Mutations across the two-helix interface of a minibinder for a bacterial macro domain protein

The target was a macro domain-containing protein from Eubacteriales, and the binder was an 81-residue minibinder. The chosen site posed a mixed chemical problem: its helices present tyrosine rings and small nonpolar patches, but acidic and basic side chains lie closely among them. A binder must cover the nonpolar surface without burying a charge that has no partner. No laboratory measurement was made; the structures and the call on each mutant alike were computed by a structure prediction model.

Target sequence: MNIREEQKDLFVVPQGYYLAHCISGDYALGAGIAKQFVDVYNMRYKLHSQYPIPDGEKYAHVGKAILVDNVFNLVTKPRCFQKPTYETLYDALVDMRDYCEEYDIVKIAMPRIGCGLDRLEWDKVYDMLETVFYTTDIEILICTL

Starting design: MVDETIEEFARRYRAILEANSSRFFSRSFEAYLEFKRRYAGSPNAEEIKRRMLLVFGEYQRERLARRKAEAAAARRSGRRR

In silico complex, binder last:
């Protein structure tokens, strides 16, 4: 595992990177970096189309990583107005790790996930990334503005 | 780490993770954070941290595998569930 941090636009990272960001289970993608995923990938439409929320439910399962194109959508909270916990973020990260190990994905780029609008502390999220990925060969690039 | 080898530390740390491994991830993660903070000023802090990450990773993968096996067994035996 190698985590590095660069001042870089997440949407211009080299080919070969999968991207990761956090979403709510209602697929709102209405704020923060998720709006760019809507603009660039049409992500809200693709999530509803490829992973429809089951009839009678209000949101997708929290603690999962949903892959669309080369983008892991980490479901860390049920609805857009709620906040993630460290447990829901951890569960989603483990789900992503397991997928990457199964499909030999070895390069992931992400923002400082869970921080800013979601109000998790970056130092703790960084420690969590280390606990999840240290035993893997996965490279993690943290993109900051 | 006063008078403790890195291997003795690893065994003690693993035991602490197991004691704090309720059904919630947060307790084992909080134990990791507490130990990282406790040893951050140690002259071998980076070696300690590397060993903690290995122990945590092994522990959590084993824990997840046990829970998956228990869930599968429960589906087969309980009632068919």
């Amino acid at each position: 595992m190698n985590i590095r941090e660069e001042q870089k636009d997440l949407f211009v990272v080299p080919q070969g990177y999968y991207l990761a960001h956090c979403i709510s289970g209602d697929y709102a993608l209405g704020a923060g970096i998720a709006k760019q995923f809507v603009d660039v990938y049409n992500m809200r439409y693709k999530l509803h189309s490829q992973y429809p929320i089951p009839d009678g439910e209000k949101y997708a399962h929290v603690g999962k990583a949903i892959l669309v194109d080369n983008v892991f959508n980490l479901v860390t909270k049920p609805r857009c107005f709620q906040k993630p916990t460290y447990e829901t973020l951890y569960d989603a990260l483990v789900d992503m790790r397991d997928y990457c190990e199964e499909y030999d994905i070895v390069k992931i780029a992400m923002p400082r996930i869970g921080c800013g609008l979601d109000r998790l502390e970056w130092d703790k999220v960084y420690d969590m990334l280390e606990t999840v990925f240290y035993t893997t060969d996965i490279e993690i690039l943290i993109c900051t503005l | 780490m006063v008078d403790e080898t890195i291997e003795e530390f690893a065994r003690r740390y693993r035991a602490i993770l197991e004691a704090n491994s309720s059904r919630f991830f947060s307790r084992s993660f909080e134990a990791y954070l507490e130990f990282k903070r406790r040893y951050a000023g140690s002259p071998n802090a980076e070696e300690i941290k590397r060993r903690m990450l290995l122990v945590f990773g092994e522990y959590q993968r084993e824990r997840l595998a046990r829970r998956k096996a228990e869930a599968a067994a429960a589906r087969r035996s309980g009632r068919r569930r």

On the target, the nonpolar and aromatic surface comes from Tyr86, Tyr90, Val94, Met128 and Tyr134. Around it stand the acids Glu87, Asp98, Glu101, Asp127 and Glu130, the bases Arg97 and Lys124, and the threonines Thr131, Thr135 and Thr136. The starting design met this surface with its helices 2 and 3. Each mutant below was built on the running best, which at first was the starting design.

Were the starting design to take on Phe24→Gln/Phe29→Leu/Glu30→Ser, the predicted result would be weaker binding. Phe29, on helix 2, had packed against the target's Asp127, Met128 and Thr131; Leu29 met Tyr86 and Met128 instead, and the whole pose shifted. Position 24, in the loop before helix 2, had no steady contact before or after, and Ser30 only grazed Lys124. Elsewhere, binder Arg61 lost its salt bridge with Glu101 and its hydrogen bond to Thr135. The smaller leucine may have filled the site less well, but the three mutations were not separated. The starting design remained the running best.

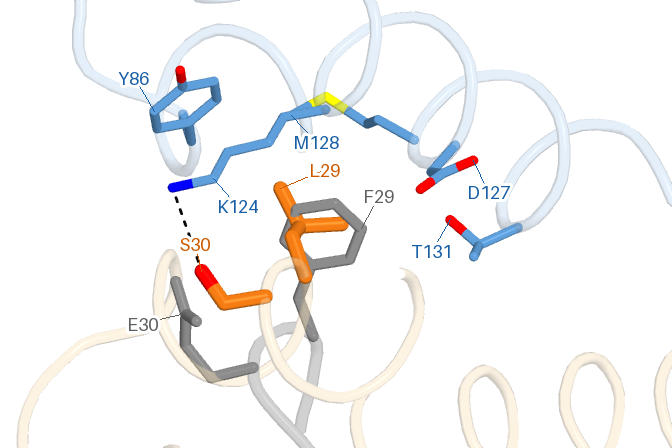
Close-up of Phe29→Leu and Glu30→Ser, with the old side chains in gray, the new ones in orange, and target residues including Tyr86, Lys124, Asp127, Met128 and Thr131 in blue. Only one of the repeated predictions is pictured each time, with dashes for its possible hydrogen bonds; some don't hold up in repeat predictions, and the text doesn't count them.

The Leu33→Phe/Arg50→Met mutant was predicted to be a far weaker binder than the running best. Leu33, on helix 2, had packed against the target's Lys124 and Asp127, while Arg50, on helix 3, made only slight contact with Tyr134. The model could not place the mutant with confidence, so no new contacts can be read. The larger phenylalanine ring may not have fitted beside Lys124 and Asp127, though Arg50→Met could also have contributed. The starting design was kept.

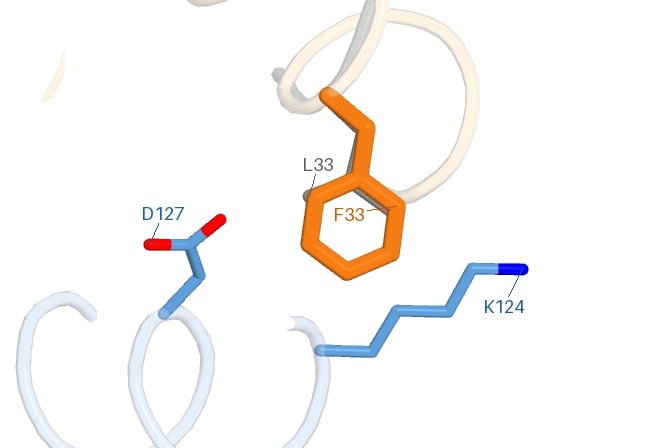
Close-up of Leu33→Phe beside target residues Lys124 and Asp127.

The Arg61→Asp/Arg63→Trp mutant showed better predicted binding. Arg61, on helix 3, had paired with the target's Glu101 but also sat close to Arg97, a like charge. Asp61 formed a salt bridge with Arg97 and kept a hydrogen bond to Thr135. Position 63 had no steady target contact with either residue. Nearby, Gln60 gained contact with Tyr90 and a hydrogen bond to the backbone of Thr131, and Leu64 now packed on Val94. Replacing a repulsion with an attraction is a likely reason for the gain, although the share due to Trp63 is unknown. Both mutations were carried forward.

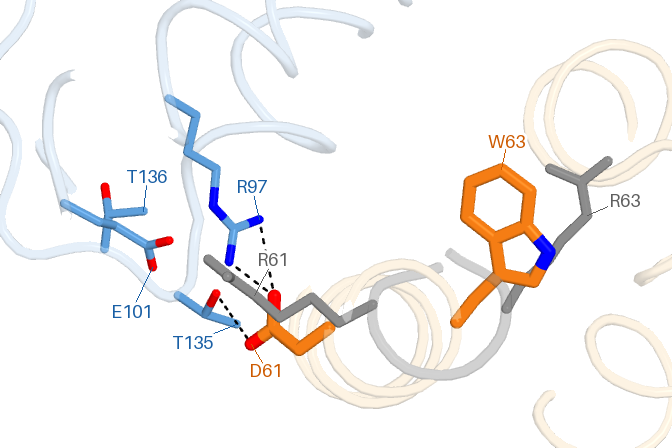
Close-up of Arg61→Asp and Arg63→Trp near target residues Arg97, Glu101, Thr135 and Thr136.

The verdict on Leu33→Pro/Leu54→Glu was essentially unchanged predicted binding. Pro33 kept only a slight touch on the target's Asp127 and lost Lys124, while Glu54, on helix 3, still packed against Tyr134 as Leu54 had. Lys36 gained a salt bridge with Glu130 and Arg67 one with Glu87, but Lys68 lost its salt bridge with Asp98. These gains and losses may have roughly cancelled. The mutant was not carried forward.

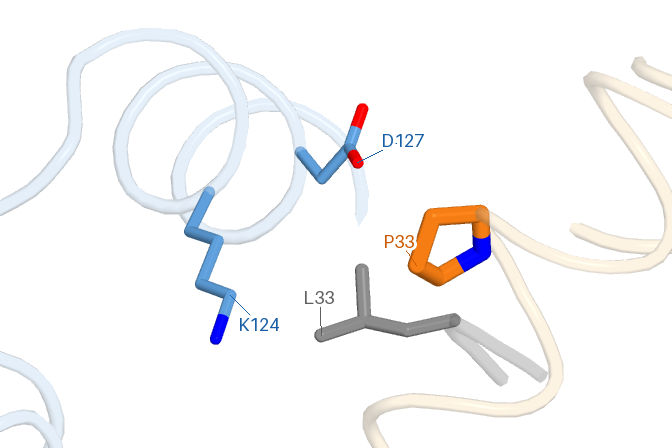
Close-up of Leu33→Pro beside target residues Lys124 and Asp127.

With Phe25→Leu/Leu53→Gly/Gly57→Val in place, the binder was predicted to fall far short of the running best. Phe25, at the start of helix 2, had packed against the target's Tyr86, Glu87, Tyr90 and Met128; Leu53, on helix 3, had covered Glu130, Thr131 and Tyr134. Gly57 had only brushed Thr135. No trustworthy placement emerged for the mutant. Two nonpolar contacts were cut back at once, one of them to a residue with no side chain to pack, which may be why. The running best stood.

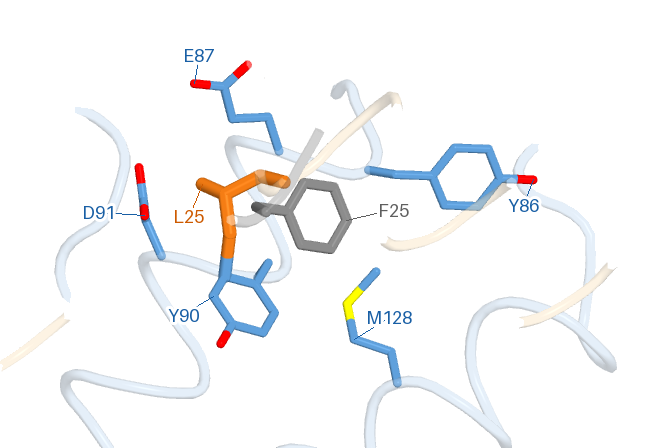
Close-up of Phe25→Leu among target residues Tyr86, Glu87, Tyr90, Asp91 and Met128.

Were the running best to take on Arg50→Lys/Leu53→Phe, the predicted outcome would be a large loss of binding. Arg50→Lys kept the positive charge at a position that hardly met the target's Tyr134. Leu53→Phe put a bulkier ring where leucine had packed against Glu130, Thr131 and Tyr134. The new pose was too uncertain to interpret; crowding at position 53 is plausible, but the pair was not split. Neither mutation was kept.

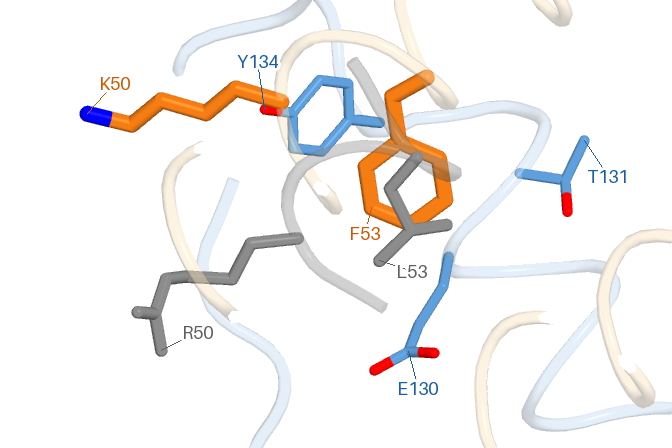
Close-up of Leu53→Phe and Arg50→Lys near target residues Glu130, Thr131 and Tyr134.

The Glu30→Trp/Leu53→Met mutant was predicted to be a much weaker binder than the running best. Glu30, on helix 2, had formed a salt bridge with the target's Lys124, which tryptophan, being uncharged, cannot do. Methionine at 53 is nonpolar like leucine but more flexible. Loss of the charge pair may have hurt, yet the model gave no dependable pose to show which change mattered. The running best was unchanged.

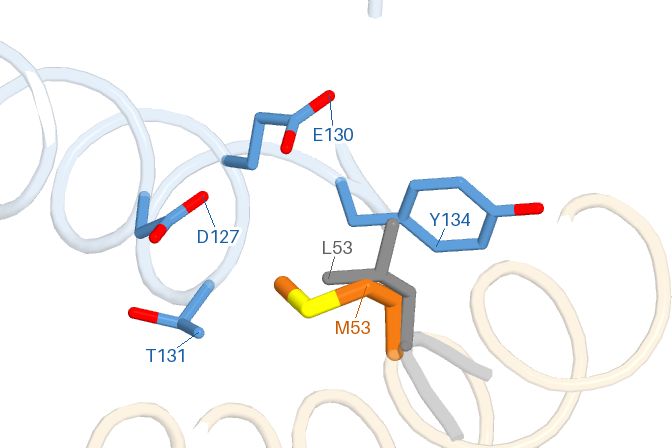
Close-up of Leu53→Met, with the mutant laid onto the earlier design's pose, near target residues Asp127, Glu130, Thr131 and Tyr134.

The Glu30→Asp/Arg50→Tyr/Lys68→Arg mutant showed far poorer predicted binding. Two of the mutations preserved charge: Glu30 had paired with the target's Lys124, and Lys68, on helix 3, with Asp98. Arg50→Tyr removed a positive charge near Tyr134, where contact was slight. The mutant's position on the target was left unresolved, and the earlier contacts do not explain so large a drop. It was set aside.

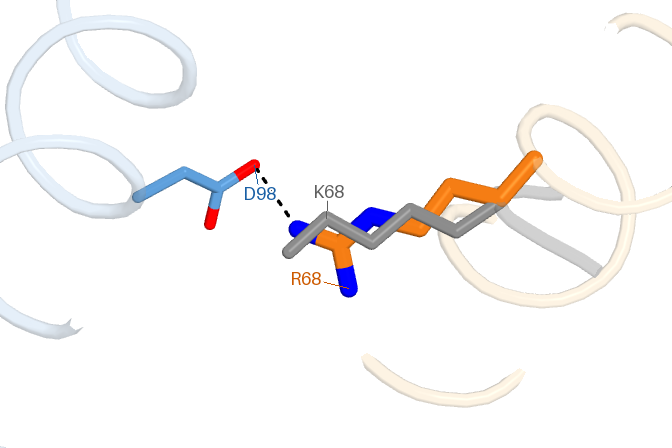
Close-up of Lys68→Arg beside target residue Asp98.

The verdict on Phe25→Tyr/Lys49→Leu/Lys68→Glu was greatly reduced predicted binding. Phe25 had packed against the target's Tyr86, Glu87, Tyr90 and Met128, and tyrosine adds a polar hydroxyl there. On helix 3, Lys49 had paired with Glu130 and Lys68 with Asp98. Leucine cannot form the first salt bridge, and glutamate would repel Asp98, so lost charge pairing is a reasonable explanation. With no reliable pose, the three effects could not be told apart. The running best was retained.

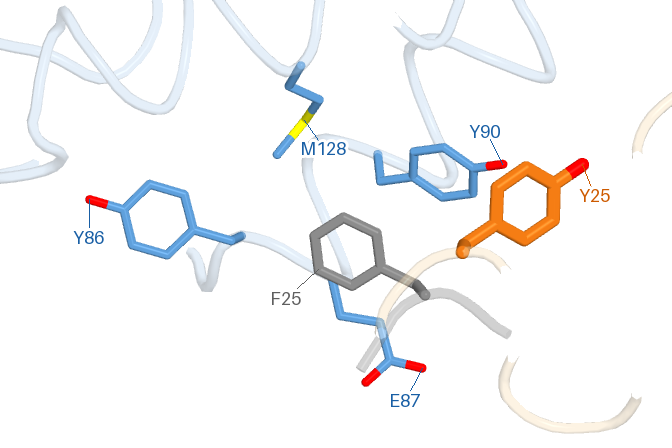
Close-up of Phe25→Tyr, with the mutant laid onto the earlier design's pose, near target residues Tyr86, Glu87, Tyr90 and Met128.

With Phe25→Leu/Phe29→Ile/Arg67→Met in place, the binder was predicted to underperform the running best by a wide margin. Both phenylalanines lay on helix 2: Phe25 against the target's Tyr86, Glu87, Tyr90 and Met128, and Phe29 against Asp127, Met128 and Thr131. Arg67 had no steady contact. Two aromatic rings gave way to smaller side chains, which probably left less surface covered, although the mutant's pose was not predicted clearly. None of the changes was carried forward.

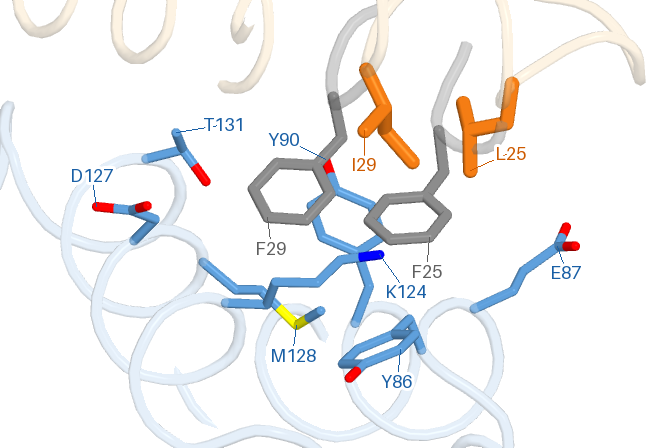
Close-up of Phe29→Ile and Phe25→Leu, with the mutant laid onto the earlier design's pose, near target residues including Tyr86, Tyr90, Lys124, Asp127, Met128 and Thr131.

Were the running best to take on Leu33→Pro/Leu53→Ala/Leu54→Tyr, the predicted result would be a severe loss of binding. Leu33 had packed on the target's Lys124 and Asp127, Leu53 on Glu130, Thr131 and Tyr134, and Leu54 on Tyr134. Proline at 33 had been tolerated alongside Glu54, so it need not be the cause here. Alanine's small side chain may have left a gap at 53, but tyrosine at 54 is also a candidate, and no confident structure was available to decide. The running best held.

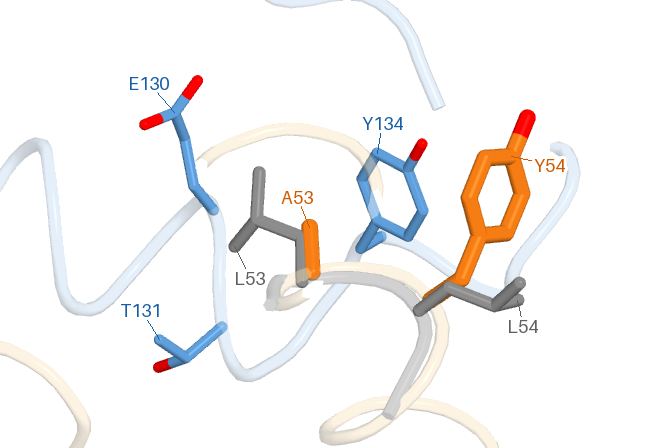
Close-up of Leu53→Ala and Leu54→Tyr, with the mutant laid onto the earlier design's pose, near target residues Glu130, Thr131 and Tyr134.

The Leu53→Phe/Phe56→Tyr/Asp61→Asn mutant was predicted to bind far more weakly than the running best. All three positions lie on helix 3. Leu53 had covered the target's Glu130, Thr131 and Tyr134, Phe56 had packed on Thr131, and Asp61 had paired with Arg97. Asparagine is neutral and cannot keep that salt bridge, a likely cost, but the other two mutations may have added to it. The model did not settle on a pose. The mutant was dropped.

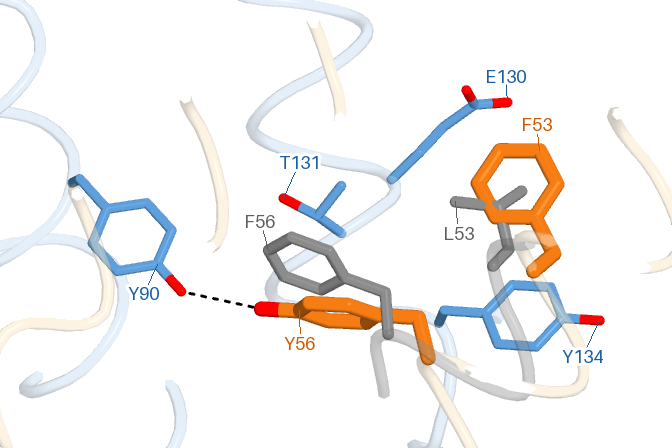
Close-up of Leu53→Phe and Phe56→Tyr near target residues Tyr90, Glu130, Thr131 and Tyr134.

The Phe24→Tyr/Asp61→Glu mutant showed much poorer predicted binding. Here the contacts could be followed. Glu61 kept the salt bridge with the target's Arg97 but lost the hydrogen bond to Thr135, and Gln60 lost its hydrogen bond to the backbone of Thr131. In the loop, residue 24 exchanged a slight touch on Tyr90 for one on Glu87. The lost hydrogen bonds may have contributed, but they seem too few to account for the size of the drop. The running best stayed in place.

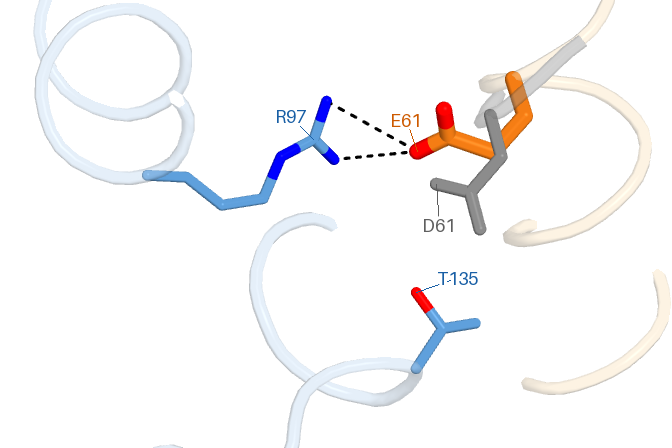
Close-up of Asp61→Glu near target residues Arg97 and Thr135.

The verdict on Tyr32→Lys/Gln60→Asn was greatly reduced predicted binding. Tyr32, on helix 2, had packed on the target's Asp127 and Thr131; Lys32 gained a salt bridge with Asp127 but lost Thr131. Asn60, on helix 3, still packed on Tyr90 but lost the hydrogen bonds Gln60 had made there and to the backbone of Thr131. The pose shifted, and Phe29 came away from Met128 and Thr131. One new charge pair probably did not repay the lost nonpolar packing. Neither mutation was adopted.

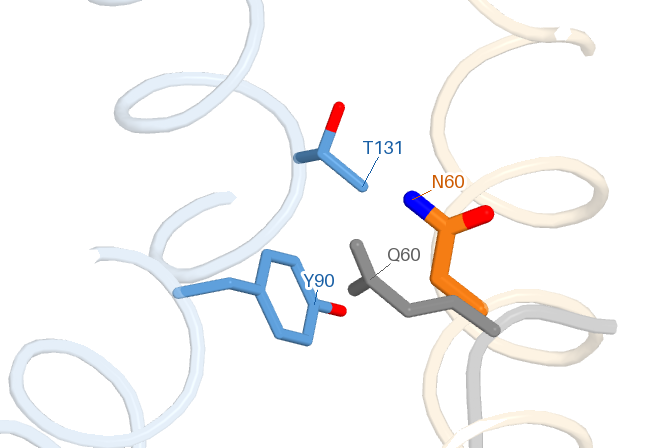
Close-up of Gln60→Asn near target residues Tyr90 and Thr131, with the old binder laid onto the new pose.

With Gln60→Glu/Asp61→Arg/Leu64→His in place, the binder was predicted to outperform the running best. Glu60 formed a salt bridge with the target's Arg97 while still packing on Tyr90. Arg61, restored to the starting residue, again paired with Glu101 and hydrogen-bonded to Thr135, and His64 packed on Val94 as Leu64 had. With Glu60 now answering Arg97, the arginine beside it may have been better tolerated than before. The three mutations were not tested apart; all were carried forward, with Trp63 retained.

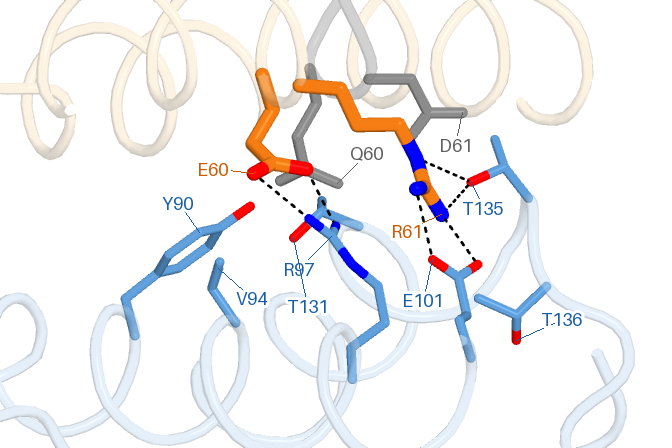
Close-up of Gln60→Glu and Asp61→Arg near target residues including Tyr90, Arg97, Glu101, Thr131 and Thr135.

Were the running best to take on Ser26→Ile/Ala31→Val, the predicted result would be an improvement in binding. Ser26, on helix 2, had packed only on the target's Glu87; Ile26 reached Tyr86 and Tyr90 as well. Position 31 had no steady contact before or after. The larger nonpolar side chain at 26 probably covered more of the tyrosine surface, though any effect of Val31 was not isolated. Both mutations were carried forward.

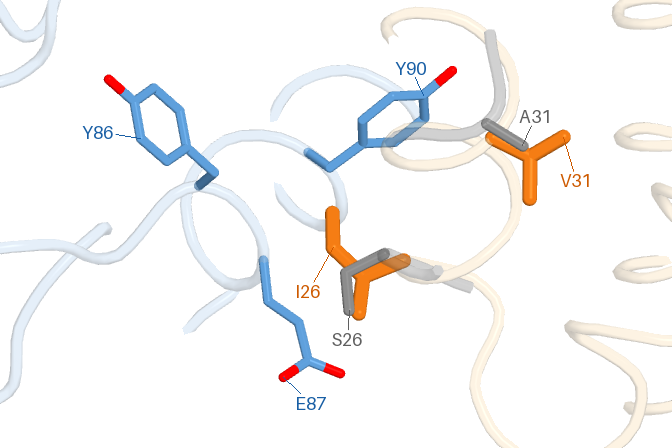
Close-up of Ser26→Ile and Ala31→Val near target residues Tyr86, Glu87 and Tyr90.

This last mutant was the overall best, and its binding was predicted to be far better than that of the starting design. It differs from the start by Ser26→Ile, Ala31→Val, Gln60→Glu, Arg63→Trp and Leu64→His.

Final design: MVDETIEEFARRYRAILEANSSRFFIRSFEVYLEFKRRYAGSPNAEEIKRRMLLVFGEYEREWHARRKAEAAAARRSGRRR

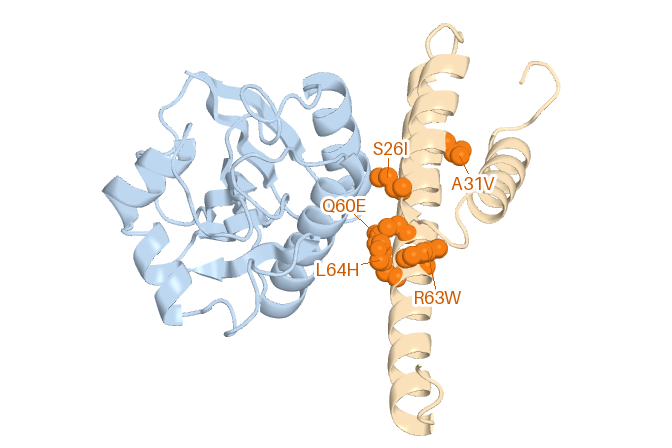
The whole final complex, with the target in pale blue, the binder in pale orange, and the side chains that differ from the starting design shown as orange spheres.

Taken together, the predictions favor a binder that lays nonpolar side chains over the target's tyrosines, Met128 and Thr131 and matches the surrounding charges one by one. On helix 2, they favor phenylalanine at 25 and 29 and isoleucine at 26, facing Tyr86, Tyr90 and Met128, with Tyr32 and Leu33 alongside Asp127. On helix 3, they favor leucine at 53, against Glu130, Thr131 and Tyr134: glycine, alanine, methionine and phenylalanine all appeared there in mutants that fared far worse, though always with other mutations. Phe56 is best kept on similarly cautious grounds.

For charge, the favored pattern is Glu60 facing Arg97 and Arg61 facing Glu101, with Lys36, Lys49 and Lys68 facing Asp127, Glu130 and Asp98. Aspartate at 61 also served while residue 60 was glutamine, so these two positions are best chosen together. An acid at 30 can pair with Lys124, but the evidence for needing it is indirect. The predictions advise against shrinking the helix 2 phenylalanines, resizing Leu53, or trading nonpolar packing for a single new charge. Position 33 is less clear, since proline was tolerated in one combination and not in another. Arg50 touches little, yet every mutant that changed it did badly, always in company, so leaving it alone is the cautious choice.